The target is an ASCH domain-containing protein from Bartonella, and the sequence used here may cover just one domain of it.

Target sequence: MVAYSFQNQFASSVANGLKRQTTRPIRKNRHAKIGDKLQLFTGLRTKECRKLLTKEPICTAVDAIEIHLSDCTHAKIERIVVNGRELLDDEVEAFAKADGFLGSATQAPSEEMAAFFHHFYGSGVFRGRVIHW

The binder is an antibody Fv with a heavy chain (HC) and a light chain (LC), each numbered sequentially.

Starting design: VH: DVQLQESGPSLVKPSQTLSLTCSVTGDSDGLDRWSWIRKFPGNRLEYMGFVADEGRIHYNPSLKSRISITRDTSKNQYYLDLNSVTTEDTATYYCANLHDNYWGQGTLVTVSA VL: DIVLTQSPATLSVTPGNSVSLSCRASQSVLKYFHWYQQKSHESPRLLIKYINERQSGIPSRFSGSGSGTDFTLSINSVETEDFGMYFCQQQVGSVRTFGGGTKLEIK

Modelled complex:
Amino acid sequence: MVAYSFQNQFASSVANGLKRQTTRPIRKNRHAKIGDKLQLFTGLRTKECRKLLTKEPICTAVDAIEIHLSDCTHAKIERIVVNGRELLDDEVEAFAKADGFLGSATQAPSEEMAAFFHHFYGSGVFRGRVIHW
Amino acid sequence: DVQLQESGPSLVKPSQTLSLTCSVTGDSDGLDRWSWIRKFPGNRLEYMGFVADEGRIHYNPSLKSRISITRDTSKNQYYLDLNSVTTEDTATYYCANLHDNYWGQGTLVTVSA
Amino acid sequence: DIVLTQSPATLSVTPGNSVSLSCRASQSVLKYFHWYQQKSHESPRLLIKYINERQSGIPSRFSGSGSGTDFTLSINSVETEDFGMYFCQQQVGSVRTFGGGTKLEIK
């Protein structure tokens, strides 16, 4: 059983089933494998910690991902590679939406995702896993 | 609970290298991006840089020629080296994970002849 | 680099009264903007993250507002434990920067 914590902005979409994947960096601890039960939280390590789903979902796929971010203050996604295949422009936007980046009047989904990833993980090439459920 | 603790000398002579260690315990989630921040006597805070567990680093350009931030992930330790210090480097030094809001207690380093 | 300018540098207040602290960014920081408190001999304490999200354990008298380049920390009914330094901080880029601070002191 593997646990993942989510920023508050994603809590509603995880809880209502609209967000069914998460993109995480390579880390010390292993990521989920297909068949693992997933514990999905918000506020992990806080008094407001709560589970986002009453039944723990099962991991259905794990993809390898690279996200190439520009090295500037307001970063942009230059490309996304999933399992060795570079996504087309419309696939990048769809990926960002699937990952929970809904966009706004002033930001496309991929622009919101770029800012988020730059903020949490820095510029350059992000390497990680996409965990699906 | 994740805990961060800075260790190293409290007194360093000018022109020497200031070397500090950040020891991290209780990190069951595998947090990433360990930063060094310092507070000068006038209460000004300065971000110095970070290191990620996979080795990616970023330094504040104002310190780029003198700073090195490194890691030993097998020990959960993160290191700051600041070369060629002057009295203007006297500060309280903190290690931190800024995104998940973990800070060390801070260690005062005085640079004095 | 993004410069954060805090005003005023010092703010004197009688406990029980309310105050507002200002921070202005030289360029947009989107939502990646935070407020910290620091008392003497303590580590910085995160108060408000992402403009207006109170950190766990922070009293409801603290609130944040603003957008883009102009941000405000509000403290309703200041208590004696609230005196100290307040810093704004941005994390939109790789270089994190802090404001110069506002000292909140007893009037």

The site includes a helical stretch with A115, H118, H119, F120 and Y121, the loop and strand that follow it through R127, and nearby loops bearing R27, K28, N29, R45, T73 and H74. Binder residues always carry an HC or LC prefix, and unprefixed residues belong to the target. All structures and binding outcomes here are computed, not measured. The starting design serves as the first lead.

## Candidate 1: HC S28->D and LC L30->V

Introducing HC S28->D and LC L30->V sharply lowers the predicted affinity. In the current lead, HC S28 in CDR-H1 hydrogen bonds to N29 through its backbone, and LC L30 in CDR-L1 rests against H74. The shorter valine may fall short of H74, and the aspartate may disturb an already acidic loop. The variant has no reliable pose, however, and neither mutation can be blamed individually.

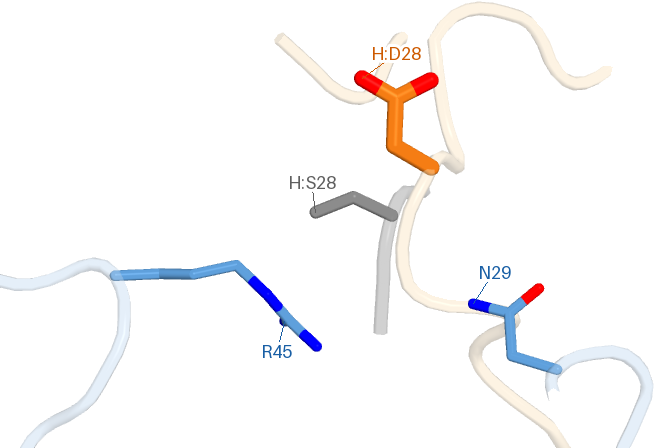
HC S28->D near target N29 and R45, with the old side chain in gray, the new one in orange and target residues in blue. Here and below, any dashes link polar atoms that lie close in one sampled model; the text goes by what most predictions agree on, which may be fewer bonds.

## Candidate 2: LC Y32->S and LC E53->F

Together, LC Y32->S and LC E53->F are expected to impair binding severely. LC Y32 in CDR-L1 lies against A115 and H119 and hydrogen bonds to the F116 backbone, while LC E53 in CDR-L2 hydrogen bonds to N8. Serine lacks the ring and reach of tyrosine, and a phenylalanine side chain cannot hydrogen bond. Either loss could matter, though the variant's placement is too uncertain to tell.

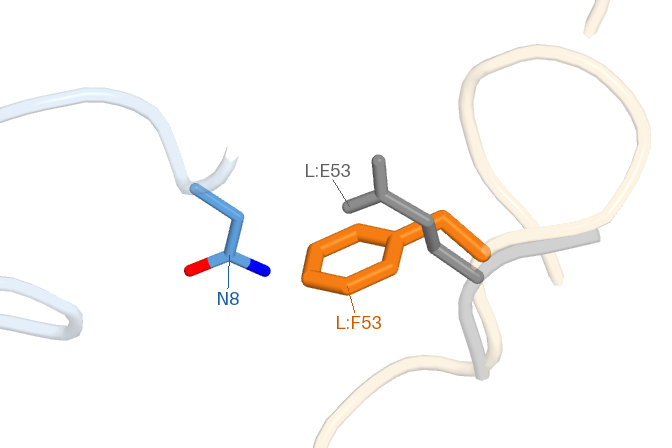
LC E53->F near target N8, with the variant laid onto the earlier design's pose.

## Candidate 3: LC G93->V

In simulations of the complex, the LC G93->V variant is predicted to bind less favorably than the current lead. This CDR-L3 glycine only grazes T73 and H118, but its neighbors LC V92 and LC S94 both hydrogen bond to H118. A branched side chain might crowd the loop or restrict its backbone, although no dependable pose confirms this.

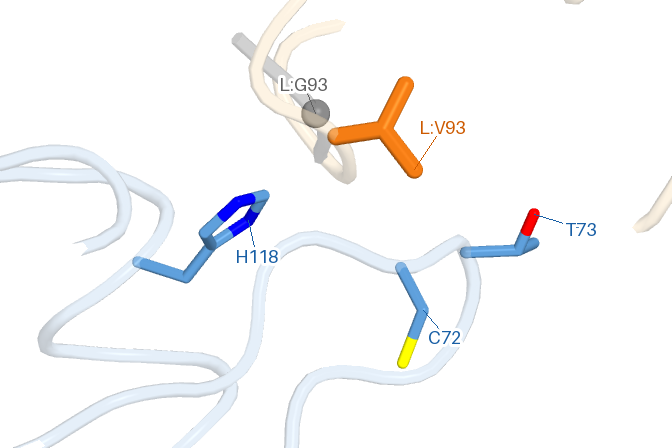
LC G93->V near target C72, T73 and H118.

## Candidate 4: LC Y32->H

LC Y32->H seems, in the model, to hurt binding badly. Histidine keeps an aromatic ring but is shorter and more polar, so it may neither cover A115 and H119 nor reach the F116 backbone as tyrosine does. Its actual contacts are unresolved.

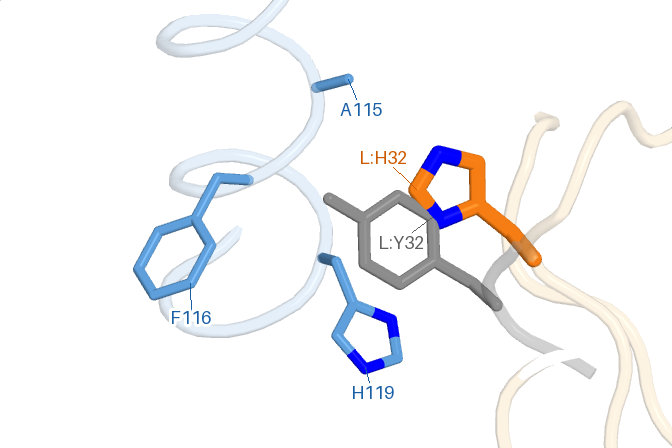
LC Y32->H near target A115, F116 and H119.

## Candidate 5: HC D29->I

The predicted affinity of the HC D29->I variant comes out behind that of the current lead. HC D29 in CDR-H1 sits against R45 and forms a salt bridge with it. The variant cannot be placed with confidence, but a hydrocarbon side chain is plausibly a poor substitute for a carboxylate beside this basic patch.

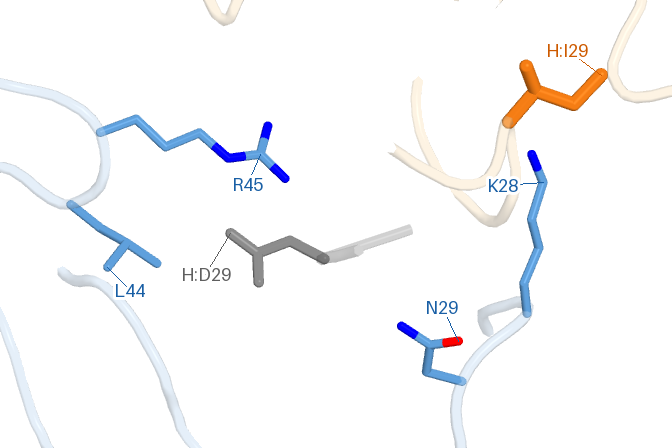
HC D29->I near target K28, N29, L44 and R45, with the variant laid onto the earlier design's pose.

## Candidate 6: LC G93->P and LC R96->Y

After LC G93->P and LC R96->Y, the modelled interface is plausibly far less stable. Both positions are in CDR-L3, where the glycine brushes T73 and H118 and the arginine hydrogen bonds to the H119 backbone. Proline, like valine in candidate 3, could constrain a loop that needs glycine's freedom. With paired mutations and no trustworthy pose, the tyrosine's effect is unknown.

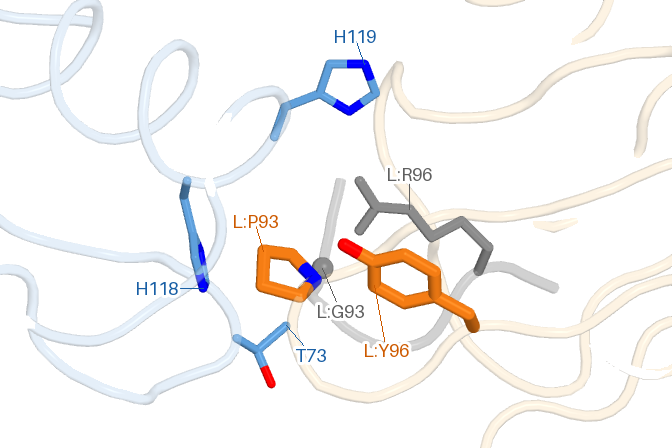
LC G93->P and LC R96->Y near target T73, H118 and H119.

## Candidate 7: LC V92->L

Introducing LC V92->L lowers the computed affinity. This CDR-L3 position hydrogen bonds to H118 through its backbone both before and after the mutation, so the contacts do not explain the drop.

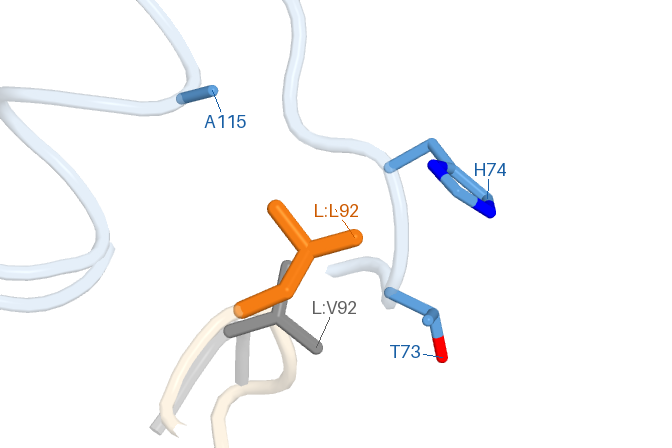
LC V92->L near target T73, H74 and A115.

## Candidate 8: LC Y32->W

LC Y32->W is predicted to weaken binding a great deal, and it leaves no convincing pose. Tryptophan offers a larger ring for A115 and H119, but has no hydroxyl to present to the F116 backbone. Since both smaller and larger rings fare poorly, the position appears to need tyrosine's particular shape and hydrogen bonding. The starting design remains the current lead.

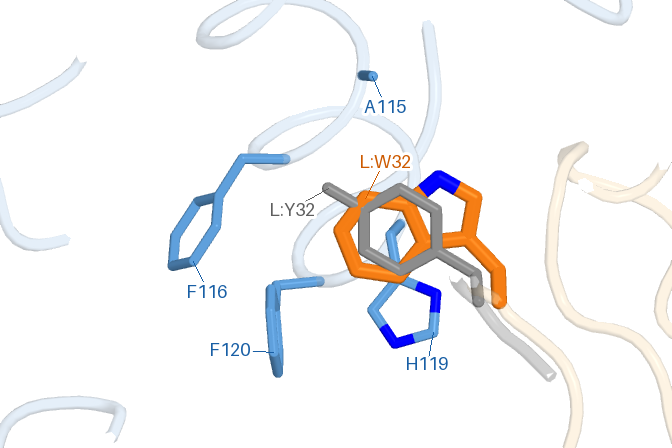
LC Y32->W near target A115, F116, H119 and F120.

## Candidate 9: HC G30->D and HC G55->E

In simulations, the variant with HC G30->D and HC G55->E is predicted to bind more favorably than the current lead. HC G30 in CDR-H1 has only glancing contact with R27 and N29, whereas the aspartate forms a salt bridge with R45. HC position 55 in CDR-H2 makes no consistent contact as either residue.

R45 also gains hydrogen bonds from the HC D27 backbone and HC Y102, though it loses the packing of HC D29. HC D27 gives up its salt bridge with K28, and HC S28 its bond to N29. Better engagement of R45 is a likely explanation, but the pair is not separated here. Both mutations carry forward.

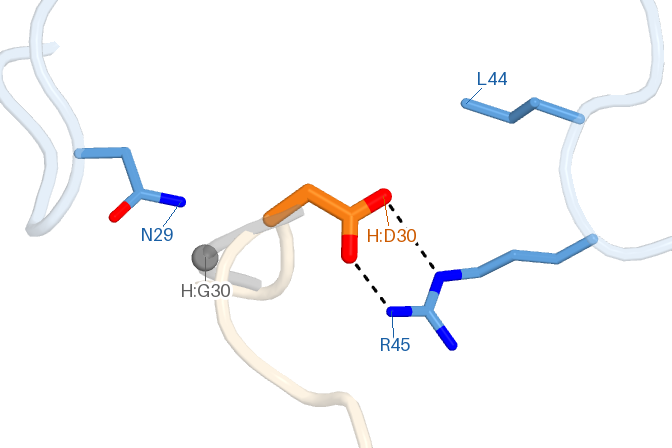
HC G30->D near target N29, L44 and R45.

## Candidate 10: LC R96->W

LC R96->W seems to help modelled binding. The CDR-L3 arginine hydrogen bonds to the H119 backbone, while the tryptophan only skims that residue, so direct contacts do not account for the gain. The indole may support the surrounding loops, or removing a positive charge may suit this site. The variant becomes the current lead.

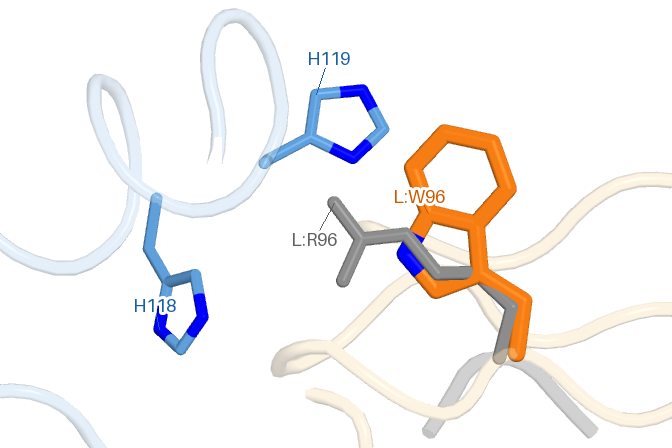
LC R96->W near target H118 and H119.

## Candidate 11: HC D30->N

Set against the current lead, the HC D30->N variant comes out behind in predicted affinity. Asparagine is nearly the same size as aspartate but neutral, and the salt bridge with R45 gives way to faint contact with R27 and N29. HC L31 and HC Y102 also lose hold of R45, and a new salt bridge from HC D27 evidently does not compensate. This suggests that the charge at HC position 30 matters, so the aspartate stays.

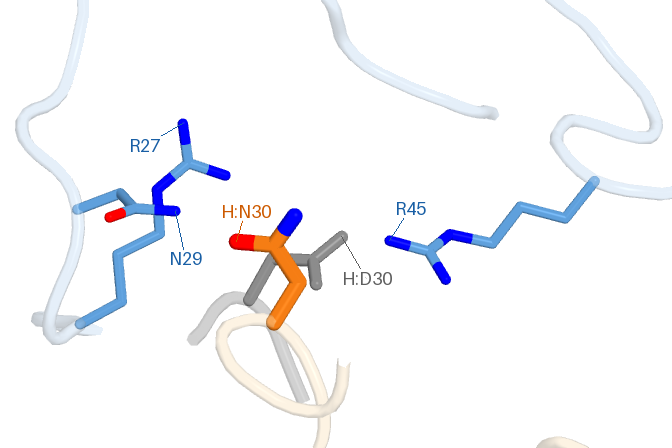
HC D30->N near target R27, N29 and R45.

## Candidate 12: HC F50->D

After HC F50->D, the modelled interface is plausibly more stable. The CDR-H2 phenylalanine makes marginal contact with Y121 and G122, and the aspartate has no lasting target contact. Elsewhere, HC D29 now lies against R27 and hydrogen bonds to the backbones of K28 and N29, while LC S28 lets go of H74 and LC S56 of T46. The benefit may therefore be indirect, through a shift in how the Fv sits. This variant takes over as the current lead.

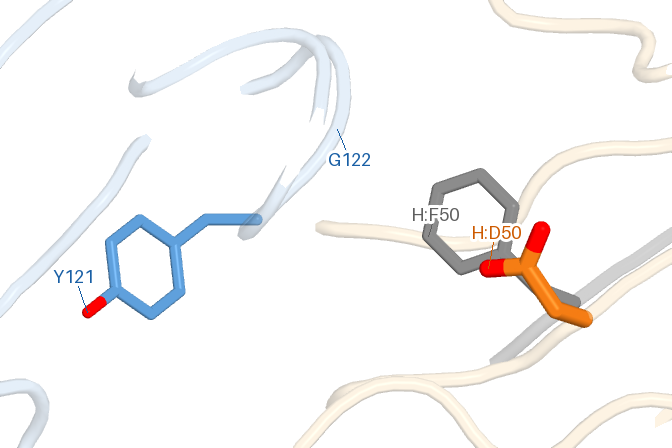
HC F50->D near target Y121 and G122.

## Candidate 13: HC L31->G and LC Y50->H

Introducing HC L31->G and LC Y50->H greatly lowers the predicted affinity. HC L31 in CDR-H1 leans on R45, whereas glycine merely brushes P25 and Y121. LC Y50 in CDR-L2 packs against H119 and hydrogen bonds to it, but histidine keeps no steady contact.

The HC D1 salt bridge with R45 also disappears, as do the HC D29 contacts with R27 and the K28 backbone. New hydrogen bonds from HC D30 to the K28 backbone and from HC H99 to H119 apparently cannot offset this. Either mutation could be responsible, and neither is kept.

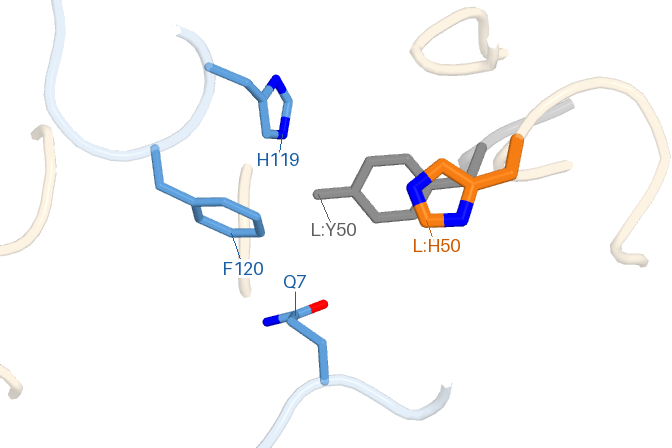
LC Y50->H near target Q7, H119 and F120.

## Candidate 14: HC H99->N

HC H99->N probably makes little difference to computed binding. The CDR-H3 histidine hydrogen bonds to the H119 backbone and packs against H119 and F120. Asparagine still touches F120 and bonds to that residue's backbone instead, while LC Q27 loses its hydrogen bond to H74. One backbone bond seems to stand in for the other, and the current lead is unchanged.

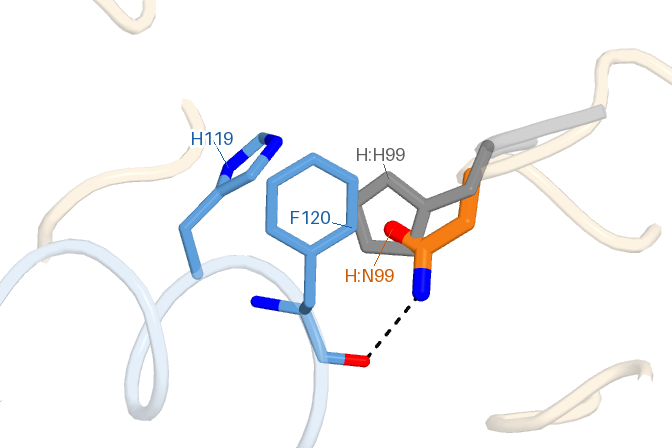
HC H99->N near target H119 and F120.

## The resulting design

The best design overall is candidate 12, carrying HC G30->D, HC F50->D, HC G55->E and LC R96->W. It is predicted to bind far better than the starting design, with a confidently modelled interface. In this complex HC E55 does reach the target, lying against V125 and forming a salt bridge with R127.

Final design: VH: DVQLQESGPSLVKPSQTLSLTCSVTGDSDDLDRWSWIRKFPGNRLEYMGDVADEERIHYNPSLKSRISITRDTSKNQYYLDLNSVTTEDTATYYCANLHDNYWGQGTLVTVSA VL: DIVLTQSPATLSVTPGNSVSLSCRASQSVLKYFHWYQQKSHESPRLLIKYINERQSGIPSRFSGSGSGTDFTLSINSVETEDFGMYFCQQQVGSVWTFGGGTKLEIK

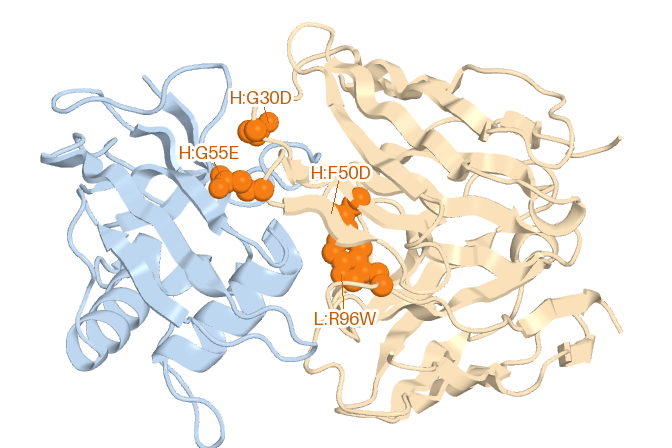
The whole final complex, with the target in pale blue, the binder in pale orange and side chains that differ from the start as orange spheres.

## What the target wants

The predictions favor a binder that surrounds the helix at H118 and H119 while presenting acidic side chains to the basic loops. At the helix, they favor tyrosine at LC 32, and probably at LC 50, although that position is only changed as part of a pair. CDR-L3 fares best with valine at LC 92, glycine at LC 93 and tryptophan at LC 96. HC 99 accepts histidine or asparagine, each of which bonds to the target's backbone.

Around R27, K28, N29 and R45, the models favor aspartates at HC 29 and HC 30, with HC L31 packed against R45. Aspartate is also preferred to phenylalanine at HC 50, apparently indirectly, while HC E55 complements R127 without a separately demonstrated benefit. The changes to avoid are replacing LC Y32, enlarging LC 92 or LC 93, and removing the charge at HC 29 or HC 30.